The target is the ricin B lectin domain-containing protein of Cerrena zonata.

Target sequence: MIGKLILQVALITASAYTAVARPTLPVPISGTYRILNIGSGLFLDDLESEQTMGAPVVVRALNRPLTLNQEWNLVVFNGQFSTLQSVSSFINTDGATGVILNPSGAAALSLTSAPSGIFICALSSAVGCLTSPLTSAAPVTFAPLAGGLDQTWSFELVG

Starting minibinder: MKLSTEELLEILVEFWYENKKRGKIVVDDNKMKSFFESLLEVAEDKEELKKAYKELVKELKKE

A model of the two together, with the target as the first chain:
């Protein structure tokens, strides 16, 4: 059963070559974004475009002039799960207890509607959702979903 | 919510071909494994998915 199912799935998708599934409203579709925290007014940031494993993802004020380390590639799979990649480093976010950049990783995220934006959550409810500190250059964390503005993000399309 | 092994395998195949289609600088087994391990959190049957994942990767690498 499982072996036949796997072969059938692989043959069908290889032949058809699937496109990235489009998200349902109101979550964003695949694209490149600047990602603003509603609570802090700060943007998700790949500090120094670091390529070392375990570098934290931070929040910072929007750079003037605009920089690539504040731009993020969102890829959505089957309208349900996403990966998030720094445009400046091409490194994906990863980590079960904190949001880090991992050259060898690509942790799945779930984006869901919030009252005034989007919650960005790990698939485990025990890990929780992306939460901004108030201090510029301080790391983001996962925290249990509480629904506050510090967990509410706005995706601003780049280009 | 929990997903069936069939649903998760479809998502894993989408991930594989999306990364291959985009010509990512690092399209390797470690990224596939990282994404797969994330999906275990939503699997109805984690052991079934683990077995299926190993078979899926073998099939995808035959291309």
């Amino acid at each position: 059963m499982i072996g036949k199912l796997i072969l059938q799935v692989a043959l069908i998708t290889a032949s058809a070559y699937t496109a990235v599934a489009r998200p349902t409203l109101p979550v964003p579709i695949s694209g490149t974004y600047r990602i603003l925290n509603i609570g802090s007014g700060l943007f998700l940031d790949d500090l120094e475009s670091e390529q070392t494993m375990g570098a934290p993802v931070v929040v910072r004020a929007l750079n003037r002039p605009l920089t690539l380390n504040q731009e993020w590639n969102l890829v959505v799979f089957n309208g349900q799960f996403s990966t998030l990649q720094s445009v400046s480093s091409f490194i994906n976010t990863d980590g079960a207890t904190g949001v880090i950049l991992n050259p060898s990783g690509a942790a799945a995220l779930s984006l869901t509607s919030a009252p005034s934006g989007i919650f960005i959550c790990a698939l485990s409810s025990a890990v929780g959702c992306l939460t901004s500190p108030l201090t510029s250059a301080a790391p983001v964390t996962f925290a249990p979903l509480a629904g506050g503005l510090d967990q509410t993000w706005s995706f601003e399309l780049v280009g | 919510m929990k997903l069936s092994t069939e649903e998760l395998l479809e998502i894993l195949v989408e991930f594989w071909y999306e990364n291959k289609k985009r010509g990512k600088i690092v399209v390797d087994d470690n990224k596939m494994k990282s994404f797969f391990e994330s999906l275990l959190e939503v699997a109805e049957d984690k052991e079934e998915l683990k077995k299926a994942y190993k078979e899926l990767v073998k099939e995808l690498k035959k291309e």

All structures and binding outcomes here are computed, and none has been tested by experiment.

The first step changes the binder from E to D at position 14 and from S to L at position 38. E14, in helix 1, rests on target F77 and hydrogen-bonds to the backbone of target N78. S38, in helix 2, touches target A108 and bonds to its backbone. The variant is predicted to bind much more weakly, and no reliable pose emerges. The shorter D may fall short of N78, while L has no hydroxyl and may crowd A108. The starting design remains the parent, the best design so far.

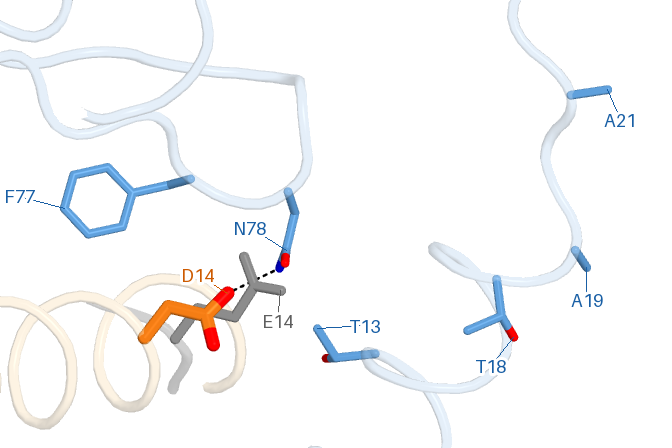
E to D at position 14 near target F77 and N78, with the old side chain gray, the new one orange and target residues blue. Only one of the repeated predictions is pictured each time, with dashes for its possible hydrogen bonds; the text follows the consensus of the predictions, so the two can differ.

Next come F to V at position 15, where the helix 1 ring lies against target F77 and A106, and E to K at position 48, in helix 3 and off the interface. The predicted effect is negative. V15 reaches only F77, and binder S38 stops packing against target A108. A small side chain probably underfills this hydrophobic spot, though the charge reversal could also matter.

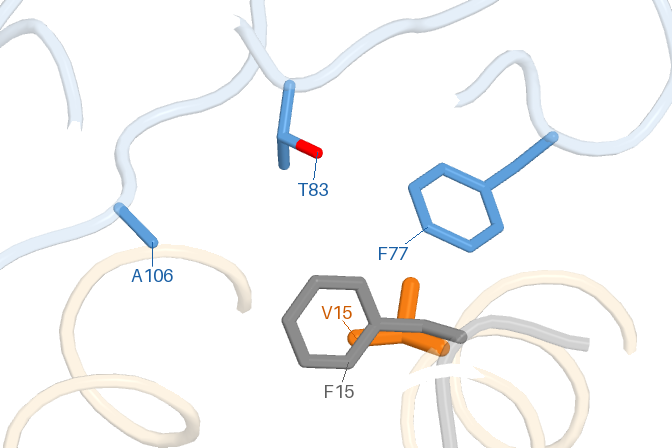
F to V at position 15, with target F77, T83 and A106.

Binder E41, in a loop, lies against target L123 and S124, while L60 in helix 3 has no lasting target contact. Changing E to D at position 41 and L to I at position 60 is expected to reduce affinity. D41 keeps only S124. Its shorter reach may cost something, but so may a β-branched residue in helix 3.

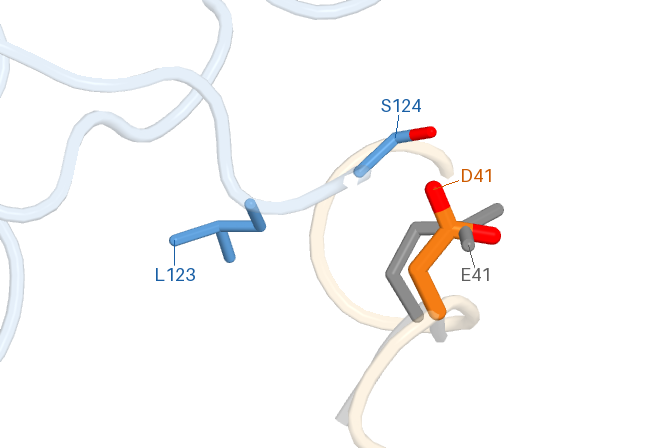
E to D at position 41, with target L123 and S124.

The following step pairs I to F at position 11 with N to D at position 30. I11, in helix 1, touches target N78 and F81, and N30, in helix 2, touches target S104. The modelled interaction gets weaker. F11 adds target F77 and Q80, and D30 stays on S104, so lost contacts are not the explanation.

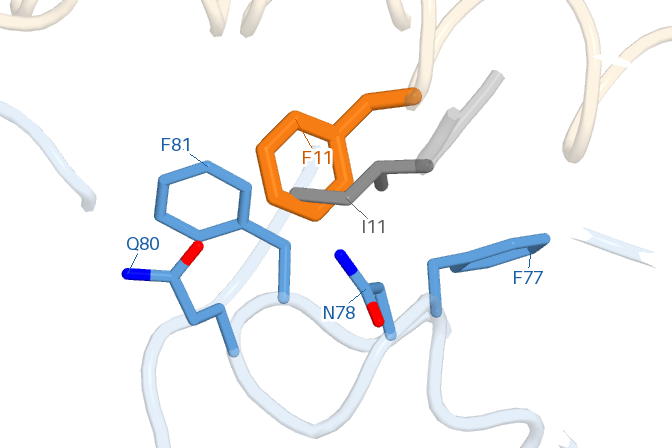
I to F at position 11, with target F77, N78, Q80 and F81.

L to M at position 3 alters a loop residue resting on target F81, and R to V at position 22 alters a helix 1 residue grazing target V75. Predicted binding is essentially unchanged, and the parent stays. V22 leaves the target, while M3 still meets F81, suggesting that either flexible hydrophobic chain can cover that ring.

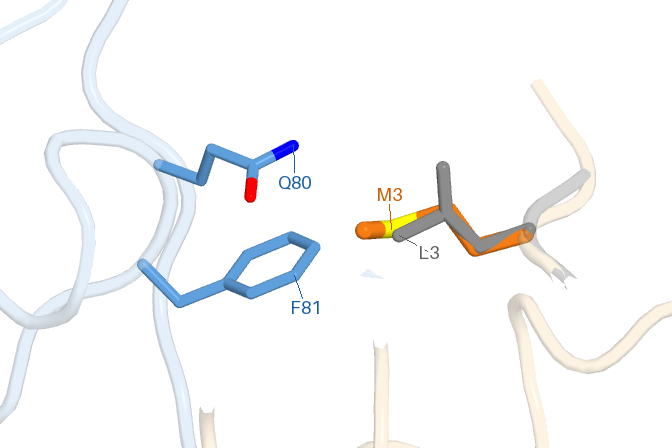
L to M at position 3, with target Q80 and F81.

K to Q at position 21, in helix 1, and L to D at position 60 both replace residues without a steady hold on the target. This design is predicted to bind worse. Neither new residue makes a lasting contact, yet the pose shifts. Both variants at position 60 have now fared poorly, so L60 may support the binder's fold.

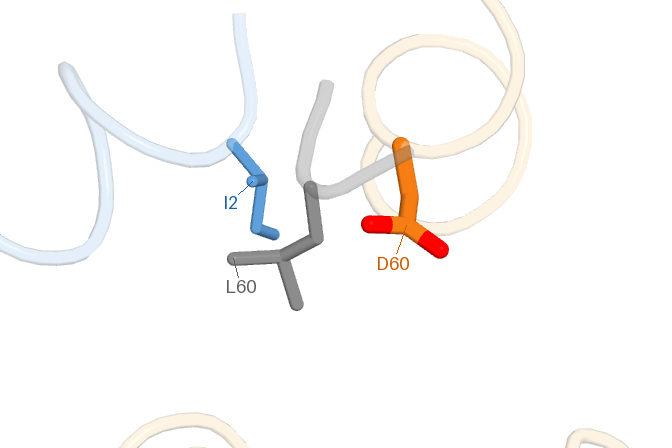
L to D at position 60 near target I2, with the old binder laid onto the new pose.

Binder L39, in helix 2, sits on target F81, and E55, in helix 3, brushes target I2. With L to A at position 39 and E to S at position 55, predicted binding weakens. A39 only skims target F81 and L123, S55 loses its contact, and binder E41 leaves L123. Binder L8 and F35 now reach F81, but apparently cannot make up for the loss.

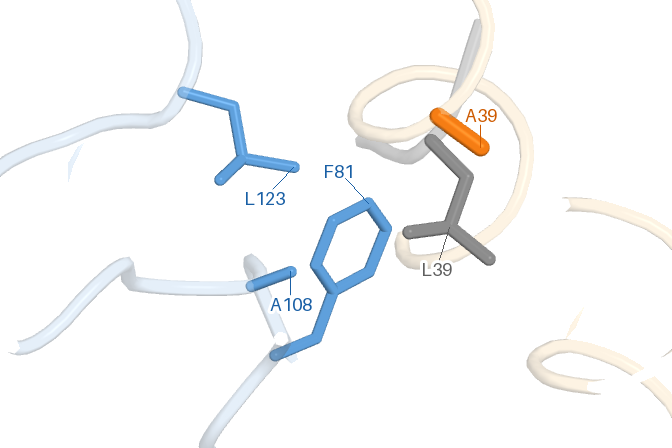
L to A at position 39, with target F81, A108 and L123.

The next replacements are L to S at position 3, over target F81, and S to N at position 34. S34, in helix 2, touches target G105 and hydrogen-bonds to target D94 and the A106 backbone. The pair is expected to reduce affinity. S3 lets go of F81, N34 loses the D94 bond, and binder N30 and S38 pack less against the target. Both lost hydrophobic cover and a poorer polar fit could contribute.

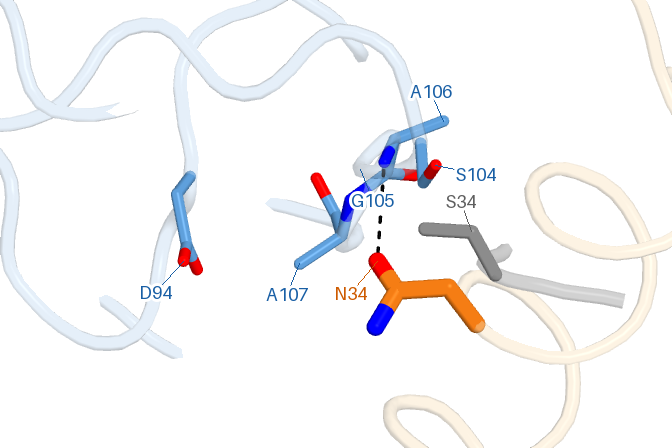
S to N at position 34, with target D94 and S104 to A107.

Now L to Q at position 9 accompanies F to H at position 35. L9, in helix 1, only grazes target V9, whereas F35, in helix 2, lies on target F77, T83 and A108. The predicted effect is strongly negative, with no dependable pose. Both replacements put polar groups where hydrophobic ones were, which may undermine the interface or the binder's core.

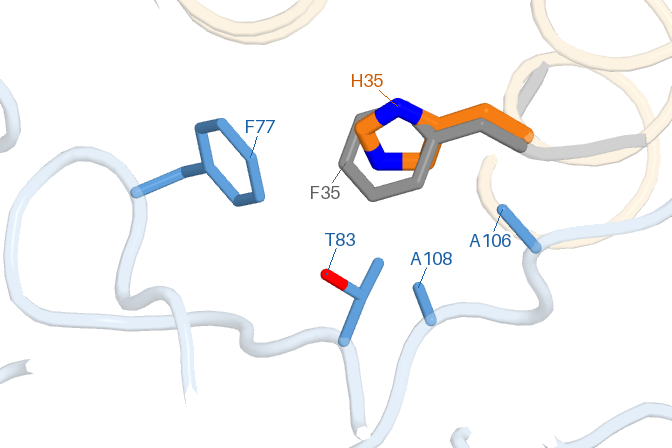
F to H at position 35 near target F77, T83, A106 and A108, with the variant laid onto the earlier pose.

Helix 1 then takes L to I at position 9, beside target V9, and Y to I at position 17, which has no steady target contact. The modelled interaction is about as strong as before, so the parent is kept. I9 grazes V9 just as L did and I17 stays clear, consistent with tolerance for hydrophobic residues at these margins.

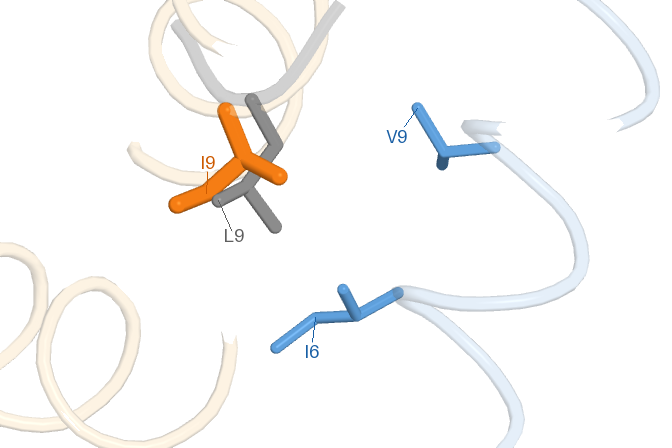
L to I at position 9, with target I6 and V9.

E to G at position 14 removes the side chain meeting target F77 and N78, while A to I at position 52 enlarges a helix 3 residue just reaching target I2. The variant is predicted to bind more weakly. I52 packs against target I2 and I6, but G14 loses the N78 bond and only skims target T13, Y17 and F77. As in the first step, the length of E14 seems to matter, and glycine may also loosen the helix.

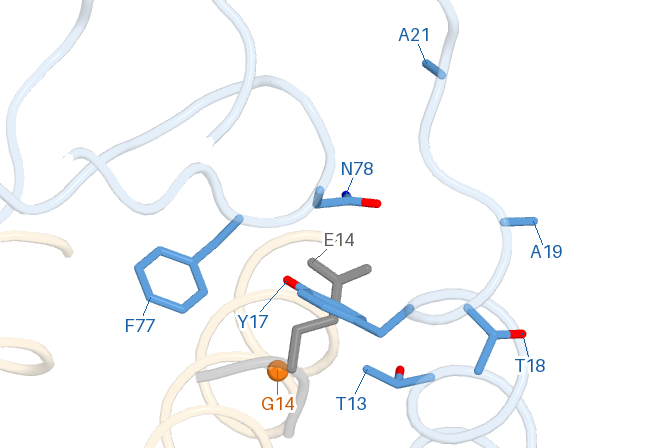
E to G at position 14, with target T13, Y17, F77 and N78 among the residues drawn.

I to F at position 11, against target N78 and F81, returns with M to N at position 1, a loop residue brushing target Q80. The predicted effect is negative. N1 loses its contact, and F11 again adds target F77 and Q80. Two setbacks sharing F11 suggest that the ring fits poorly despite touching more.

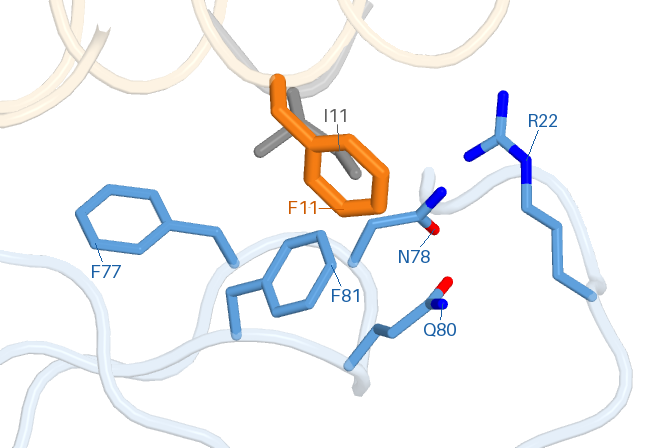
I to F at position 11, with target R22, F77, N78, Q80 and F81.

Another step combines V to W at position 26, a loop residue off the interface, with S to V at position 38, whose serine bonds to the backbone of target A108. A large drop in affinity is expected, and no trustworthy pose is found. Both hydrophobic replacements of S38 end this way, pointing to a need for its small hydroxyl-bearing side chain, though neither was tried alone.

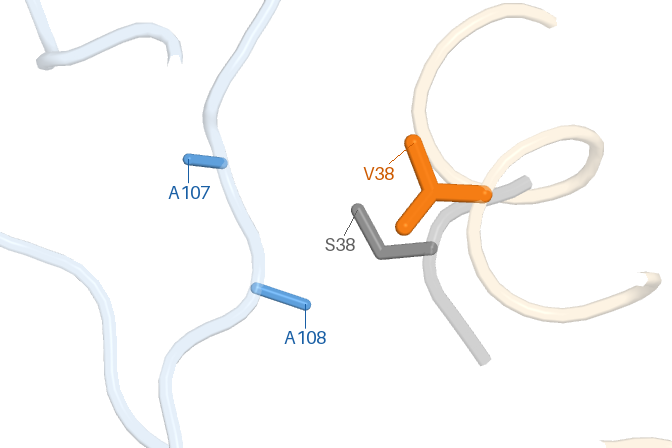
S to V at position 38, with target A107 and A108.

Binder E18, in helix 1, touches target V75 and F77, and K31, in helix 2, forms a backbone-to-backbone hydrogen bond with target S104. With E to Y at position 18 and K to L at position 31, the design is predicted to bind much more tightly and becomes the parent. L31 keeps that bond and packs against target S104 and G105, while Y18 rests on V75 alone. Binder L3 gains target Q80, and N30 eases off S104. Less charged side chains probably suit these uncharged patches.

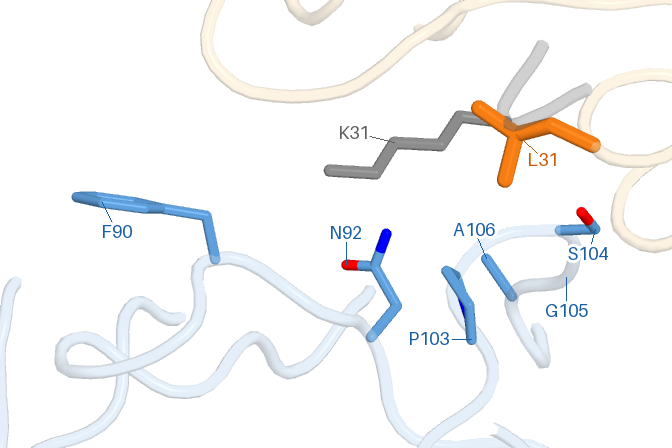
K to L at position 31, with target F90, N92 and P103 to A106.

On this parent, L to K at position 31 restores the original residue beside target S104 and G105, and L to A at position 56 trims a helix 3 residue on target I6. The modelled interaction gets weaker. K31 keeps the backbone bond and G105 but stops packing on S104, and A56 still touches I6. Binder N30 regains S104, but L3, R22 and K24 lose target Q80, Q85 and F90, respectively. This fits a benefit from L31, although A56 may share the blame.

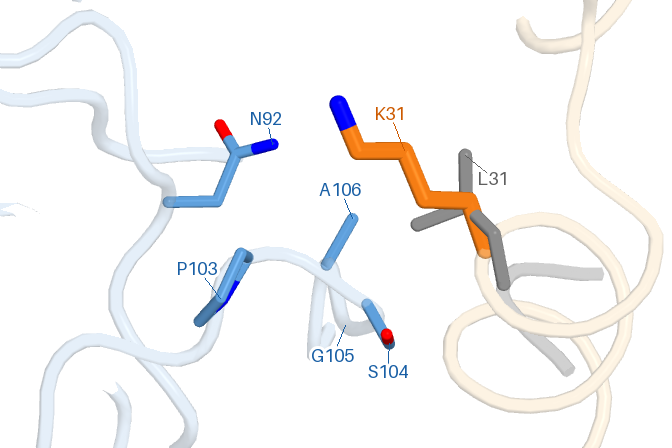
L to K at position 31, with target N92 and P103 to A106.

Next are I to M at position 25, a loop residue on target F90, and S to F at position 34, beside target G105 and A106. The result is predicted to bind far worse. M25 barely reaches target F90 and P103. F34 spreads over target D94 and G105 to A107 without the bond to A106. Binder E10 gains a bond to target N78, but V13, R22 and L31 all lose contacts. The ring may wedge apart surfaces that serine lets close.

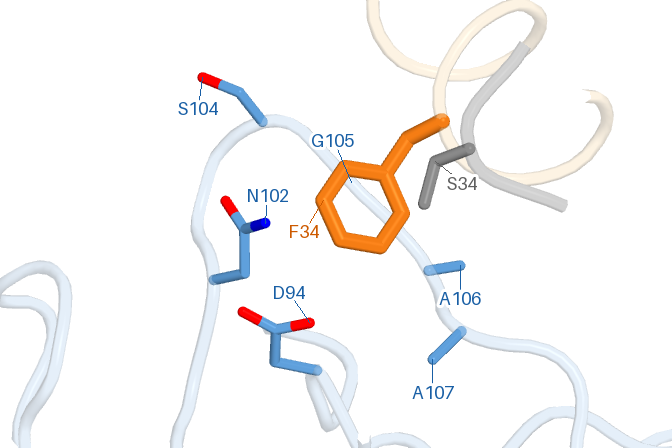
S to F at position 34, with target D94, N102 and S104 to A107.

In the parent, R22 hydrogen-bonds to target Q85 and touches target F90, while E41 lies on target L123 and S124. R to Q at position 22 with E to D at position 41 is expected to enhance affinity, and both are carried forward. Q22 keeps the Q85 bond but leaves F90, D41 gains a hydrogen bond to S124, and binder S38 picks up target A107. Shorter polar chains may hold these bonds more economically. D41 fared worse alongside I60 and formed no such bond there, so any benefit may depend on context.

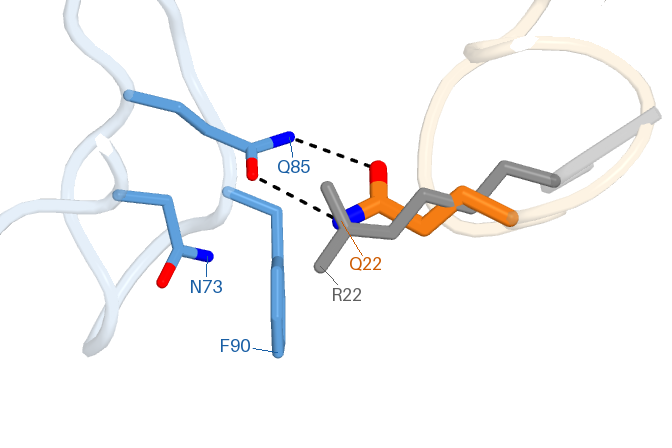
R to Q at position 22, with target N73, Q85 and F90.

E to L at position 6 changes a helix 1 residue lying on target L5, and N to R at position 30 changes one grazing target S104. The predicted effect is neutral, and the parent stands. R30 packs against and bonds to S104, and binder I11 gains target F77, but binder L6 only brushes L5 and L9 loses it. Gains and losses may cancel.

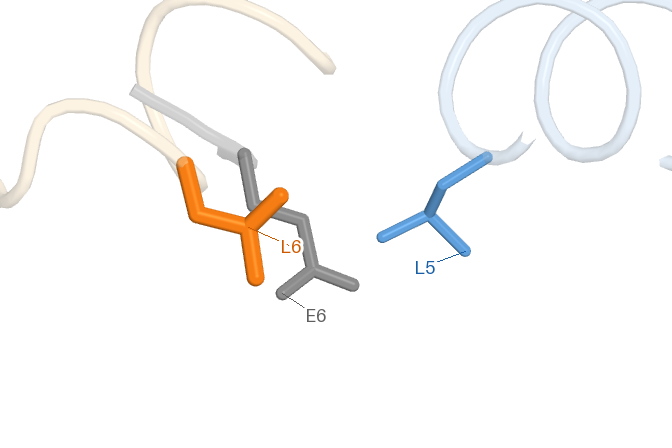
E to L at position 6, with target L5.

L to A at position 31, against target S104 and G105, is combined with L to A at position 56, on target I6. The modelled interaction gets much weaker. A31 keeps the backbone bond and G105 but loses its packing on S104, and A56 still meets I6. Binder Q22 and D41 lose their hydrogen bonds, and I25 leaves target F90. The fall exceeds that with K31 and A56, albeit from a different parent, suggesting that bulk at position 31 helps seat the binder.

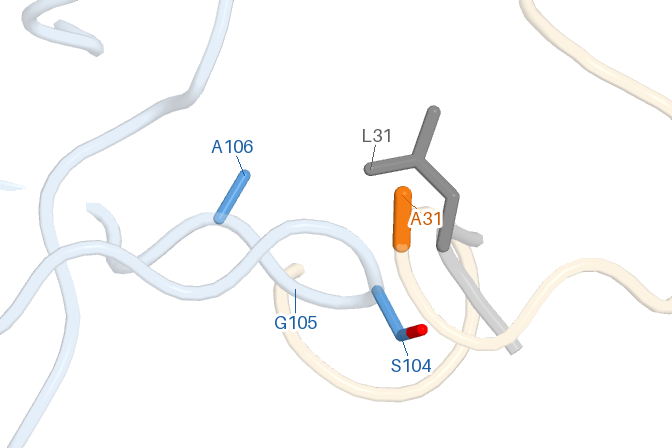
L to A at position 31, with target S104, G105 and A106.

The best design overall carries Y18, Q22, L31 and D41. It has a confidently modelled interface and is predicted to bind much more tightly than the start.

Final sequence: MKLSTEELLEILVEFWYYNKKQGKIVVDDNLMKSFFESLLDVAEDKEELKKAYKELVKELKKE

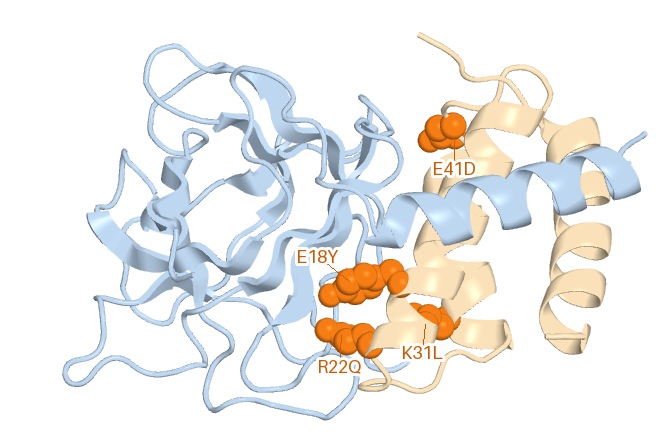
The final complex, with the target pale blue, the binder pale orange and side chains that differ from the start as orange spheres.

Although every replacement was tried in a pair, the predictions favor a consistent pattern. The target's strand surface around F77, F81 and T83 calls for hydrophobic cover from the binder: F at positions 15 and 35, L at 39, I at 11, and L or M at 3. Binder E14 supplies the reach to the target's N78 backbone. Along the target loop from S104 to A108, the predictions favor small, hydrogen-bonding serines at binder positions 34 and 38, with leucine at 31. At the edges, they support Y18 on target V75, and Q22 and D41 bonding to target Q85 and S124. They argue against bulk at binder positions 11, 34 and 38, against shrinking 14, 15, 31 or 39, against polarity at 35, and against disturbing L60, even though it makes no steady contact with the target.